Biochemist: The target is the DNA translocase FtsK from Marinobacter nauticus, possibly just one domain of it, and the binder is a nanobody.

Target sequence: MASGPDTSAGMPGHGEGEGADPLYFEAVQLVTESRRASISRIQRVFKIGYTRASHLMDELEVNGVVSPADHNGVREVLAPKRAEVTA

Starting nanobody: QVQLQESGGGLVQPGGSLRLSCAASGSLSSFNYLGWYRQPPGKQREWVATITSEGKTYYADSVKGRFAISRDNAKNTVYLQMNDLKPEDTAVYYCNAGNYYEPSWGQGTQVTVSS

A model of the two together, with the target as the first chain:
């Protein structure tokens, strides 16, 4: 999990937010279509480590795609089906 | 993005109450998720409470029964009623609004519960 861009004096994650992960919209699609909010599934589908997948899950939460985790770590998918997710 | 502005923070004695407000610059009906988070001194940001567009509420175990989240769509405002405050509730409280794609965050309001 120590990989990151390293091409110049520029900053990793260039932009305004430290949580701007390029996989975010794909994670939204994965979760809303599968109706499963699982860090392990995010890890497997995107082939990423736990820390990055956990961060993606946090972003899904603050954007309203999934609920916060309950005491058992379980989350609900809050965003409706793709046809109803129109901004 | 919508702009969010928290208010209602302050200094309060243990056992006291505060009501936080989060005013939105746009219609709250366009947001599917409204929430409160807090960052205690020297700790990571932690989730506090959530209200969905359908009105379902969720609470962290540490605040359940003491805090109540609500929203007033006519005033474009989200509220967090905090009762029976404890020193461990001391934190900067942030509201957020989610539209599935990019969250909007307020600048935060300090709540201090002095023992």
């Amino acid at each position: 999990m120590a990989s990151g861009p390293d091409t110049s004096a520029g900053m990793p994650g260039h932009g305004e937010g430290e949580g701007a992960d390029p996989l975010y919209f794909e994670a939204v699609q994965l979760v809303t279509e599968s109706r499963r909010a699982s860090i392990s599934r995010i890890q497997r589908v995107f082939k990423i480590g736990y820390t990055r997948a956990s961060h993606l899950m946090d972003e899904l939460e603050v954007n309203g795609v999934v609920s916060p985790a309950d005491h058992n770590g379980v989350r609900e998918v809050l965003a409706p089906k793709r046809a109803e997710v129109t901004a | 993005q919508v702009q969010l502005q928290e208010s209602g923070g302050g200094l309060v004695q243990p056992g006291g109450s505060l009501r936080l407000s989060c005013a939105a610059s746009g219609s709250l009906s366009s947001f599917n998720y409204l929430g409160w988070y807090r960052q205690p001194p020297g700790k990571q940001r932690e989730w506090v409470a959530t209200i969905t567009s359908e009105g379902k509420t969720y609470y962290a175990d540490s605040v359940k029964g003491r805090f109540a989240i609500s929203r007033d769509n006519a005033k474009n405002t989200v509220y967090l009623q905090m009762n029976d405050l404890k020193p461990e509730d001391t934190a900067v409280y942030y509201c957020n609004a989610g539209n599935y794609y990019e969250p909007s965050w307020g600048q935060g309001t300090q709540v201090t519960v002095s023992s």

Where do they meet?

Structural biologist: Numbering each chain sequentially, without an antibody scheme, the site includes the target's helical residues Y24, F25 and E61 to N63, and loops around G64 to P68 and E76 to P80. All structures and outcomes here are computed, not measured, with each effect judged by comparing predicted interfaces.

Biochemist: What happens in the first round, with the swap T52M in CDR2?

Structural biologist: T52 rests against target L78. Methionine brings a predicted loss, and the nanobody can no longer be placed reliably. The longer side chain may not fit there.

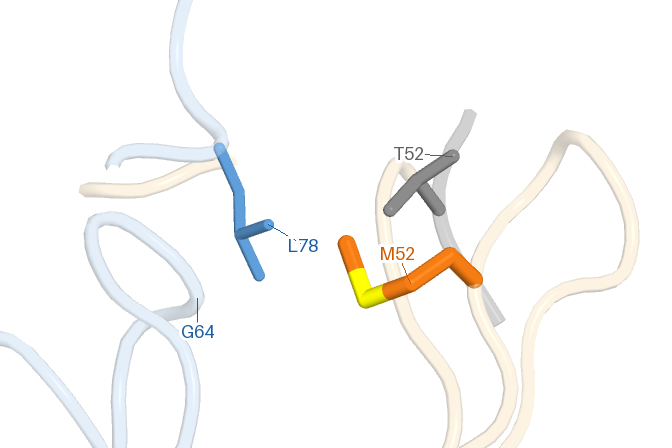
T52M near target G64 and L78, with the old side chain gray, the new one orange and target residues blue. Throughout, dashed lines are the polar contacts of just the one model drawn; the text counts only contacts that most of the models share.

Biochemist: How about Y58H in CDR2 with Y100Q in CDR3?

Structural biologist: Y58 lies against target S67, E76 and L78, hydrogen-bonding to E76. Y100 covers target G64, V65, A79 and P80, while its backbone bonds to Y24 and N63. The pair is predicted to bind worse, with no dependable pose. Losing tyrosine surface at either position could be responsible.

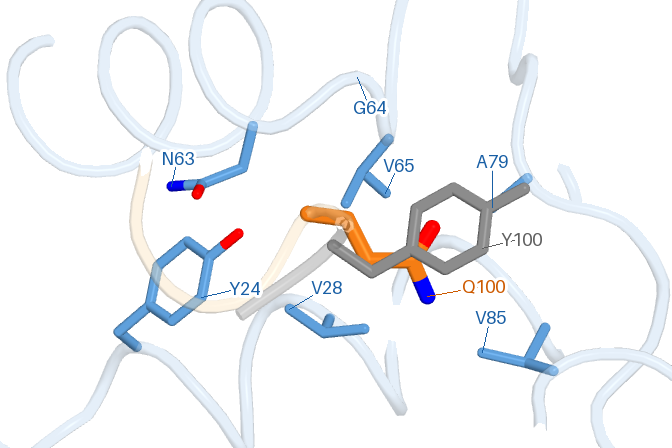
Y100Q, overlaid on the earlier pose, near target Y24, V65 and A79.

Biochemist: And Y100S with Y101I?

Structural biologist: These replace the same tyrosine and its CDR3 neighbour, which touches target F25. Predicted affinity is lower. The placement is uncertain, so lost aromatic packing is only a possible cause.

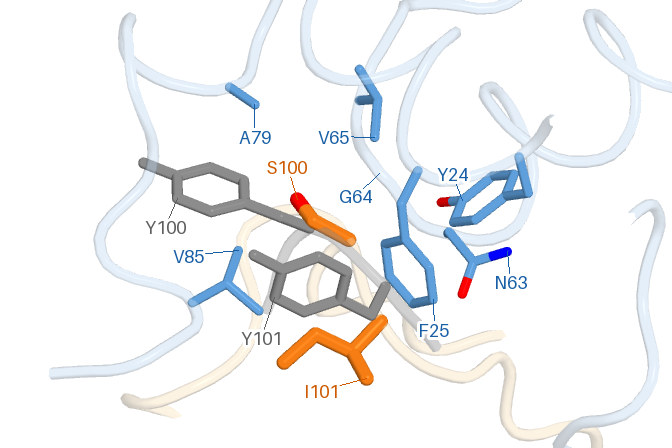
Y100S and Y101I beside target Y24, F25 and V65.

Biochemist: What if those two swaps are Y100M and Y101H?

Structural biologist: The rings facing target V65 and F25 are again replaced, for another predicted loss. No clear pose emerges. Flexible methionine and the more polar histidine may be poor substitutes together.

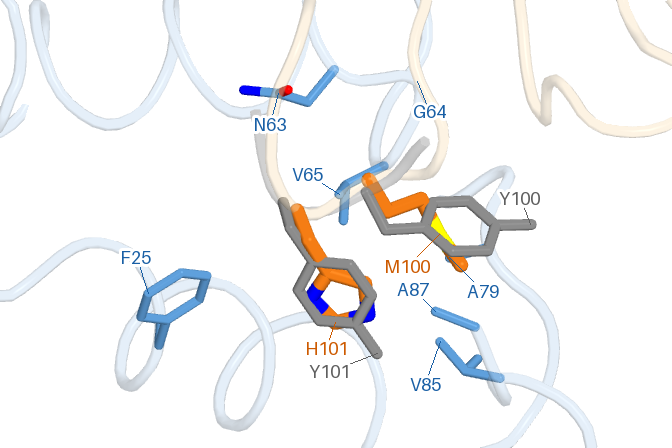
Y100M and Y101H, overlaid on the earlier pose, near target F25 and V65.

Biochemist: What do Y33L, G98R, Y100F and P103I do together?

Structural biologist: Y33, in CDR1, contacts target N63, G64 and L78. On either side of binder Y100, G98 grazes target V62 and N63, and P103 sits against both. The variant is predicted to bind worse and has no settled position. Arginine might crowd the space glycine leaves, but no swap is isolated.

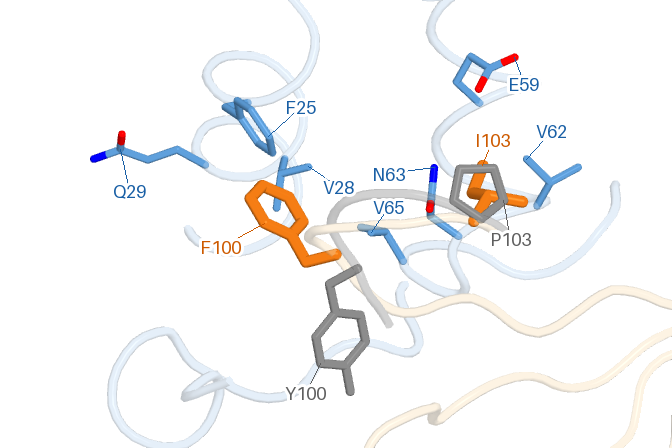
Y100F and P103I, overlaid on the earlier pose, near target V62, N63 and V65.

Biochemist: And Y100W alone?

Structural biologist: Exchanging the tyrosine over target G64, V65, A79 and P80 lowers predicted affinity. There are no trustworthy new contacts to read, though the bulkier indole may suit this patch poorly.

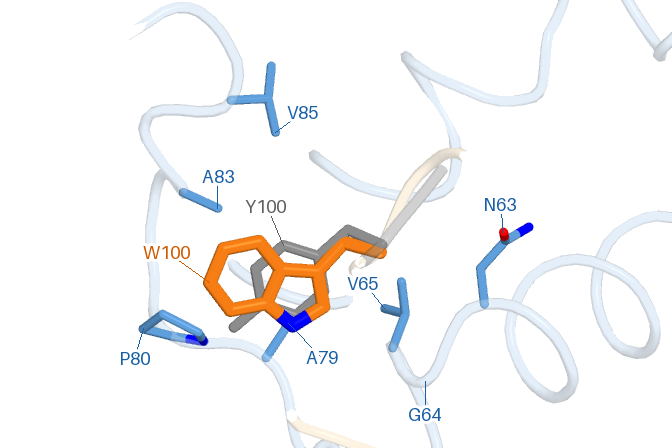
Y100W beside target G64, V65, A79 and P80.

Biochemist: What about Y100R with E102Q?

Structural biologist: Like Y100, CDR3's E102 bonds to target N63 through its backbone. The result is a predicted loss, with the docking unresolved. A positive charge may be unwelcome on the largely nonpolar patch under binder position 100, though either swap could matter.

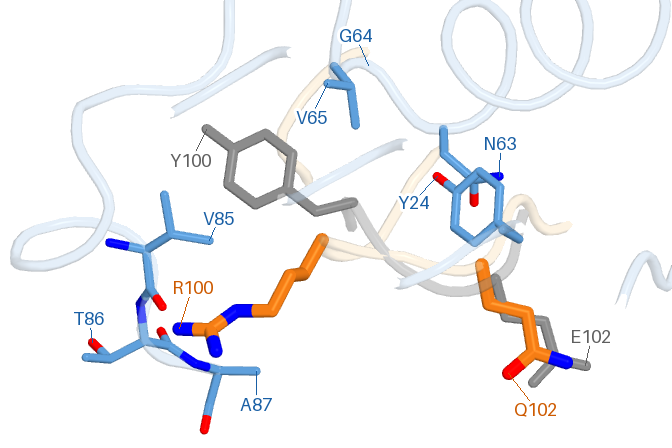
Y100R and E102Q, overlaid on the earlier pose, near target Y24, N63 and V65.

Biochemist: How does the set Y33H, Y58L, Y100S and E102Q fare?

Structural biologist: The three tyrosines cover much of the target's loops, including G64, L78 and A79, and E102 bonds to target N63. Predicted binding is about unchanged, so the starting nanobody remains the working design. H33 meets target V62 and G64, L58 only brushes S67 and E76, and S100 and Q102 keep the backbone bonds. Those bonds need no particular side chain, but the contacts don't explain why so much packing can go.

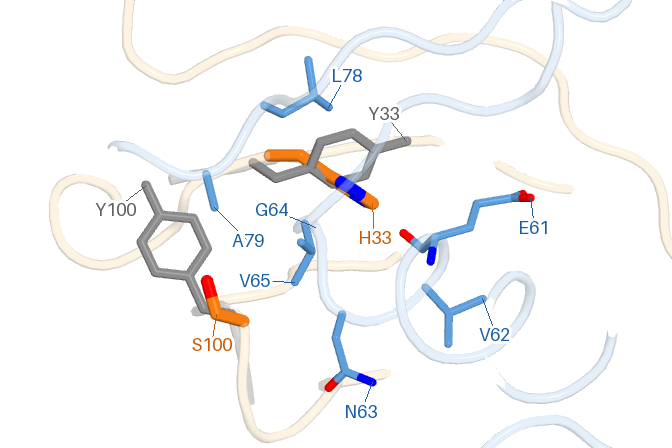
Y100S and Y33H near target V62, N63, G64 and L78.

Biochemist: And Y33S by itself?

Structural biologist: It removes the ring against target N63, G64 and L78. Predicted affinity holds about level, and the swap is not kept. Serine hardly reaches N63 and G64, while binder Y101 picks up target V85. The ring appears dispensable.

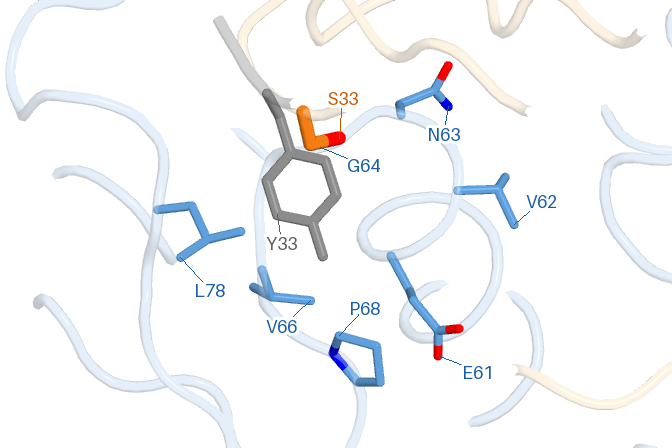
Y33S beside target N63, G64 and L78.

Biochemist: What comes of T50G, T52I, Y58L and N96D?

Structural biologist: In CDR2, T50 skims target P68, while T52 and Y58 share target L78. N96, in CDR3, hydrogen-bonds to the backbone of target V62. This set is predicted to bind worse, without a reliable pose. Thinner CDR2 packing or the loss of asparagine's hydrogen-bond donor could contribute.

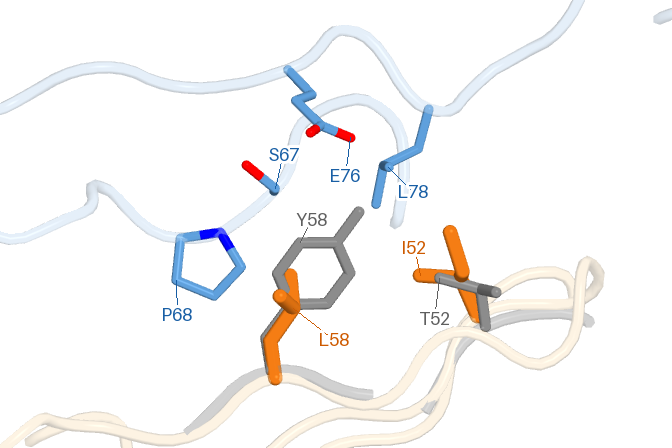
Y58L and T52I, overlaid on the earlier pose, near target S67, E76 and L78.

Biochemist: What does E102S do?

Structural biologist: E102 has that backbone bond to target N63. Serine gives a predicted gain and enters the working design. It scarcely touches N63, and the nanobody shifts. Binder N32 reaches target P80, and binder Y33 meets A79 and bonds to the N63 backbone. Binder Y37 loses its hydrogen bond to target E61, and binder K56 and Y58 lose their salt bridge and hydrogen bond to E76. The benefit may come from the new seating, or from bringing less negative charge to an acidic target.

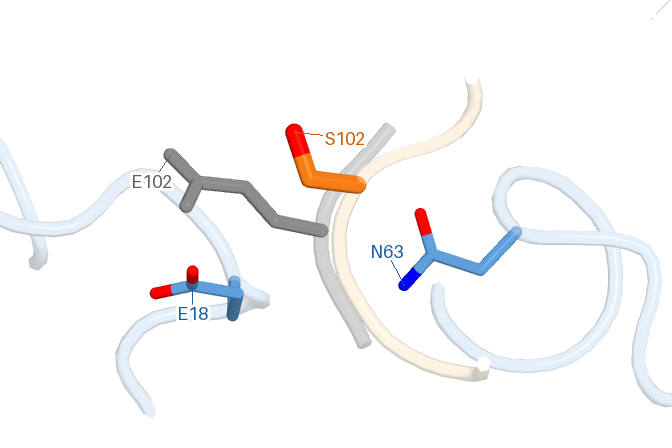
E102S near target E18 and N63.

Biochemist: On that background, what about Y100N?

Structural biologist: Y100 now lies against target V28, A79 and R82, bonds to the P80 backbone, and keeps its own backbone bond to Y24. The predicted loss is large, and the pose becomes uncertain. This seating seems to depend on the tyrosine's reach.

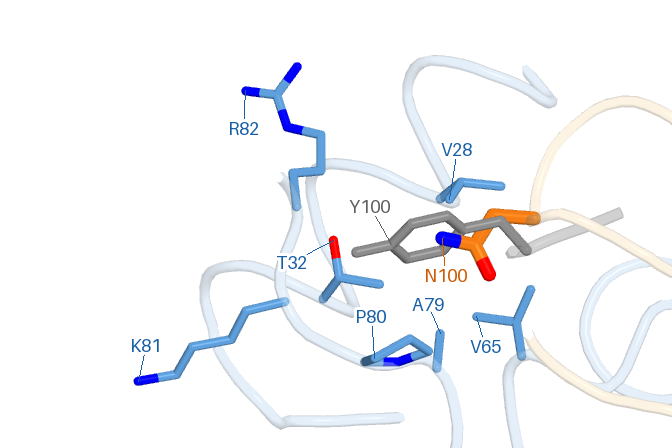
Y100N beside target V28, A79, P80 and R82.

Biochemist: And N32I, Y33V, Y101F and P103A?

Structural biologist: In CDR1, N32 touches target P80, and Y33 contacts G64, A79 and P80 while bonding to N63. Y101 rests on target Y24 and F25, and P103 on N63. Predicted affinity is lower. I32 adds target A79, F101 adds V28 and R82, and A103 retains N63, but V33 gives up P80 and the hydrogen bond. Those losses might outweigh the added packing in this pose.

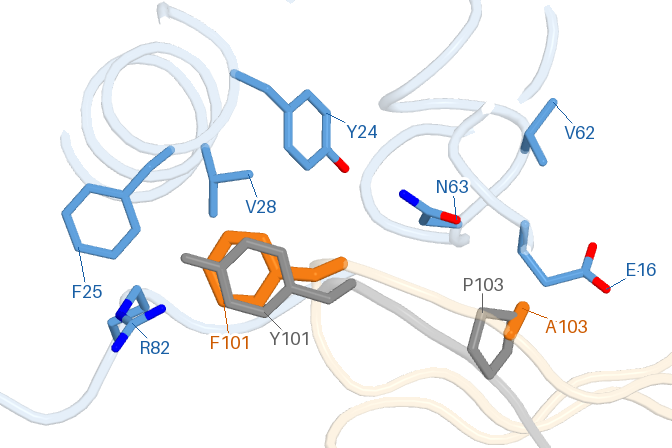
Y101F and P103A near target Y24, F25, V28 and N63.

Biochemist: Suppose Y101F is paired with G98A?

Structural biologist: Y101 leans on target Y24 and F25, while G98 has no lasting contact. The pair is predicted to bind much worse and cannot be placed with confidence. An added methyl might reshape CDR3, or the missing hydroxyl might matter; the contacts don't settle it.

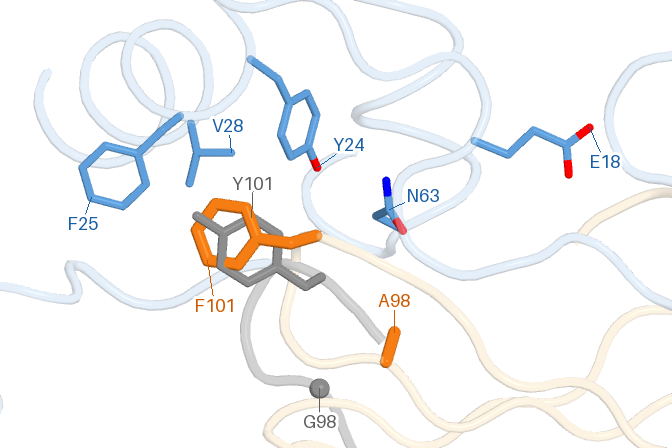
Y101F and G98A near target Y24, F25 and N63.

Biochemist: What about Y33F, T52V, Y100T and P103V?

Structural biologist: Y33 and Y100 bond to the target backbone at N63 and P80 respectively, T52 touches P80, and P103 touches N63. A large predicted loss follows, with no convincing pose. Removing both tyrosine hydroxyls is one plausible cause among several.

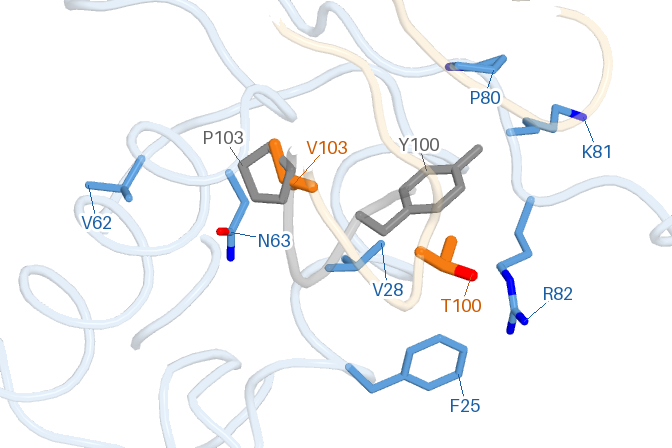
Y100T and P103V, overlaid on the earlier pose, near target V28, N63 and P80.

Biochemist: How do Y58F and P103I fare?

Structural biologist: Y58 sits against target E76 and L78, and P103 against N63. Predicted affinity is higher, and both join the working design. F58 only grazes target V77 and L78, I103 keeps N63, and binder framework residue W47 gains E76. The Y58 hydroxyl may be expendable with its bond already gone, but these contacts don't clearly explain the gain.

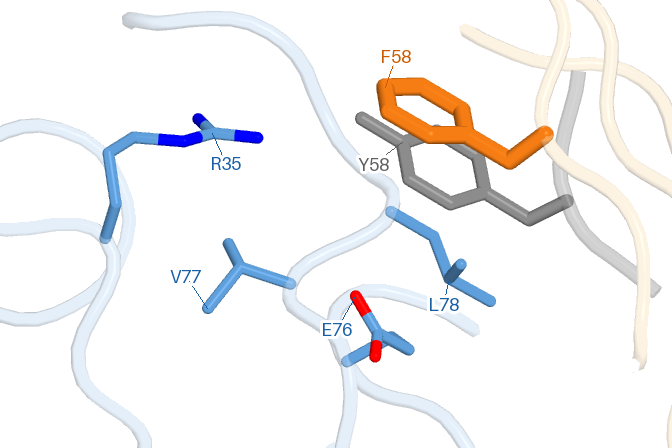
Y58F beside target E76, V77 and L78.

Biochemist: And a round with Y33T, T52N, G98A and Y100N?

Structural biologist: Y33 bonds to target N63 and covers G64 and A79, T52 touches P80, and G98 has no steady partner. Y100 spans target V28, A79, P80 and R82. The set is predicted to bind better, so all four are carried forward.

The nanobody shifts again. T33 settles on target L78 and A79, N52 hydrogen-bonds to the L78 backbone, and A98 brushes N63. N100 contacts target V28 and V65, keeping the backbone bond to Y24. Binder E54, F58 and Y101 gain target P80, E76 and V28 respectively, while binder W47 releases E76 and I103 releases N63. Since Y100N alone is a large predicted loss, the smaller side chains probably work jointly to allow a different fit.

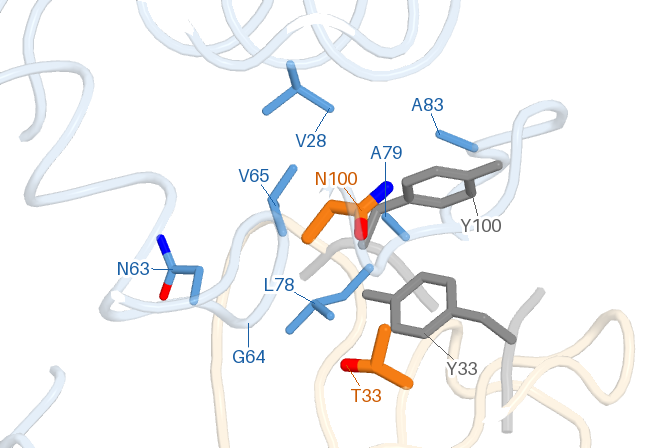
Y100N and Y33T near target V28, V65, L78 and A79.

Biochemist: What does N100W do from there?

Structural biologist: N100 sits on target V28 and V65 and bonds to Y24. Predicted affinity is much lower with tryptophan. It keeps the backbone bond and contacts target V28, A79, P80 and R82, but the pose moves and binder Y101 loses Y24 and V28. The big ring seems to make room at its neighbour's expense.

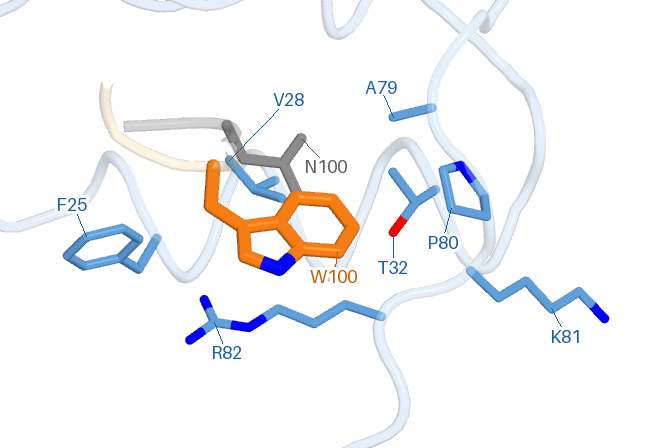
N100W beside target V28, A79, P80 and R82.

Biochemist: And N32R with T33W?

Structural biologist: N32 touches target P80, and T33 touches L78 and A79. This brings a large predicted loss. R32 stays on P80, while W33 bonds to the target backbone at N63 and G64 and covers G64, V65, A79 and P80. As the nanobody moves, its N100 loses target V65 and the Y24 bond, and its Y101 loses Y24. Added bulk in CDR1 probably pries CDR3 from its hold.

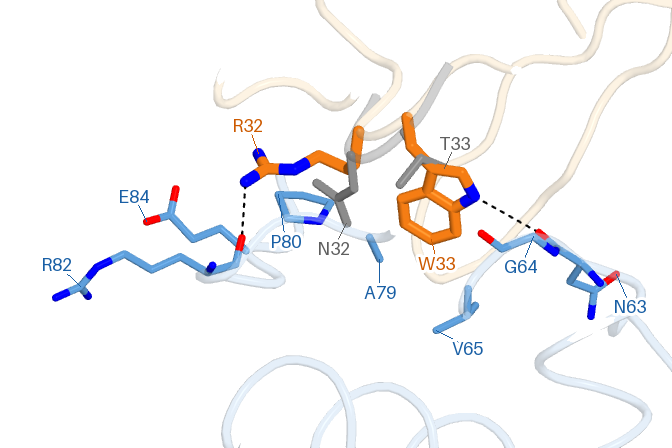
T33W and N32R near target N63, G64, A79 and P80.

Biochemist: Which design comes out best overall?

Structural biologist: The one carrying Y33T, T52N, Y58F, G98A, Y100N, E102S and P103I. It is predicted to bind far better than the start, with a confidently modelled interface.

Final sequence: QVQLQESGGGLVQPGGSLRLSCAASGSLSSFNTLGWYRQPPGKQREWVATINSEGKTFYADSVKGRFAISRDNAKNTVYLQMNDLKPEDTAVYYCNAANNYSISWGQGTQVTVSS

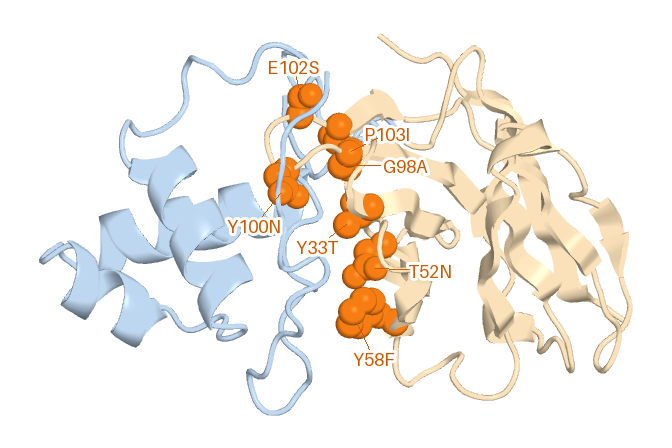
The whole final complex, with the target pale blue, the binder pale orange and side chains that differ from the start as orange spheres.

Biochemist: So what does this target want from a binder?

Structural biologist: The predictions favor a hold on two patches. On the target's E76 to K81 loop, L78 is surrounded by the binder's aromatic W47 and F58 and small T33 and T50. Polar N52 and E54 bond to that loop's backbone, and binder N32 and E54 rest on P80. At the target's Y24, F25 and V28 helix, the favored arrangement is a tyrosine at binder position 101 beside a compact N100, whose backbone bonds to Y24. Serine is preferred to glutamate at 102, the only predicted gain traced to a single swap.

In this final fit, the predictions argue against tryptophan at 100 or a bulky pair at 32 and 33, which add local contacts while loosening the hold on target Y24. They also caution against moving a swap out of its context: asparagine at 100 is favored only alongside other changes.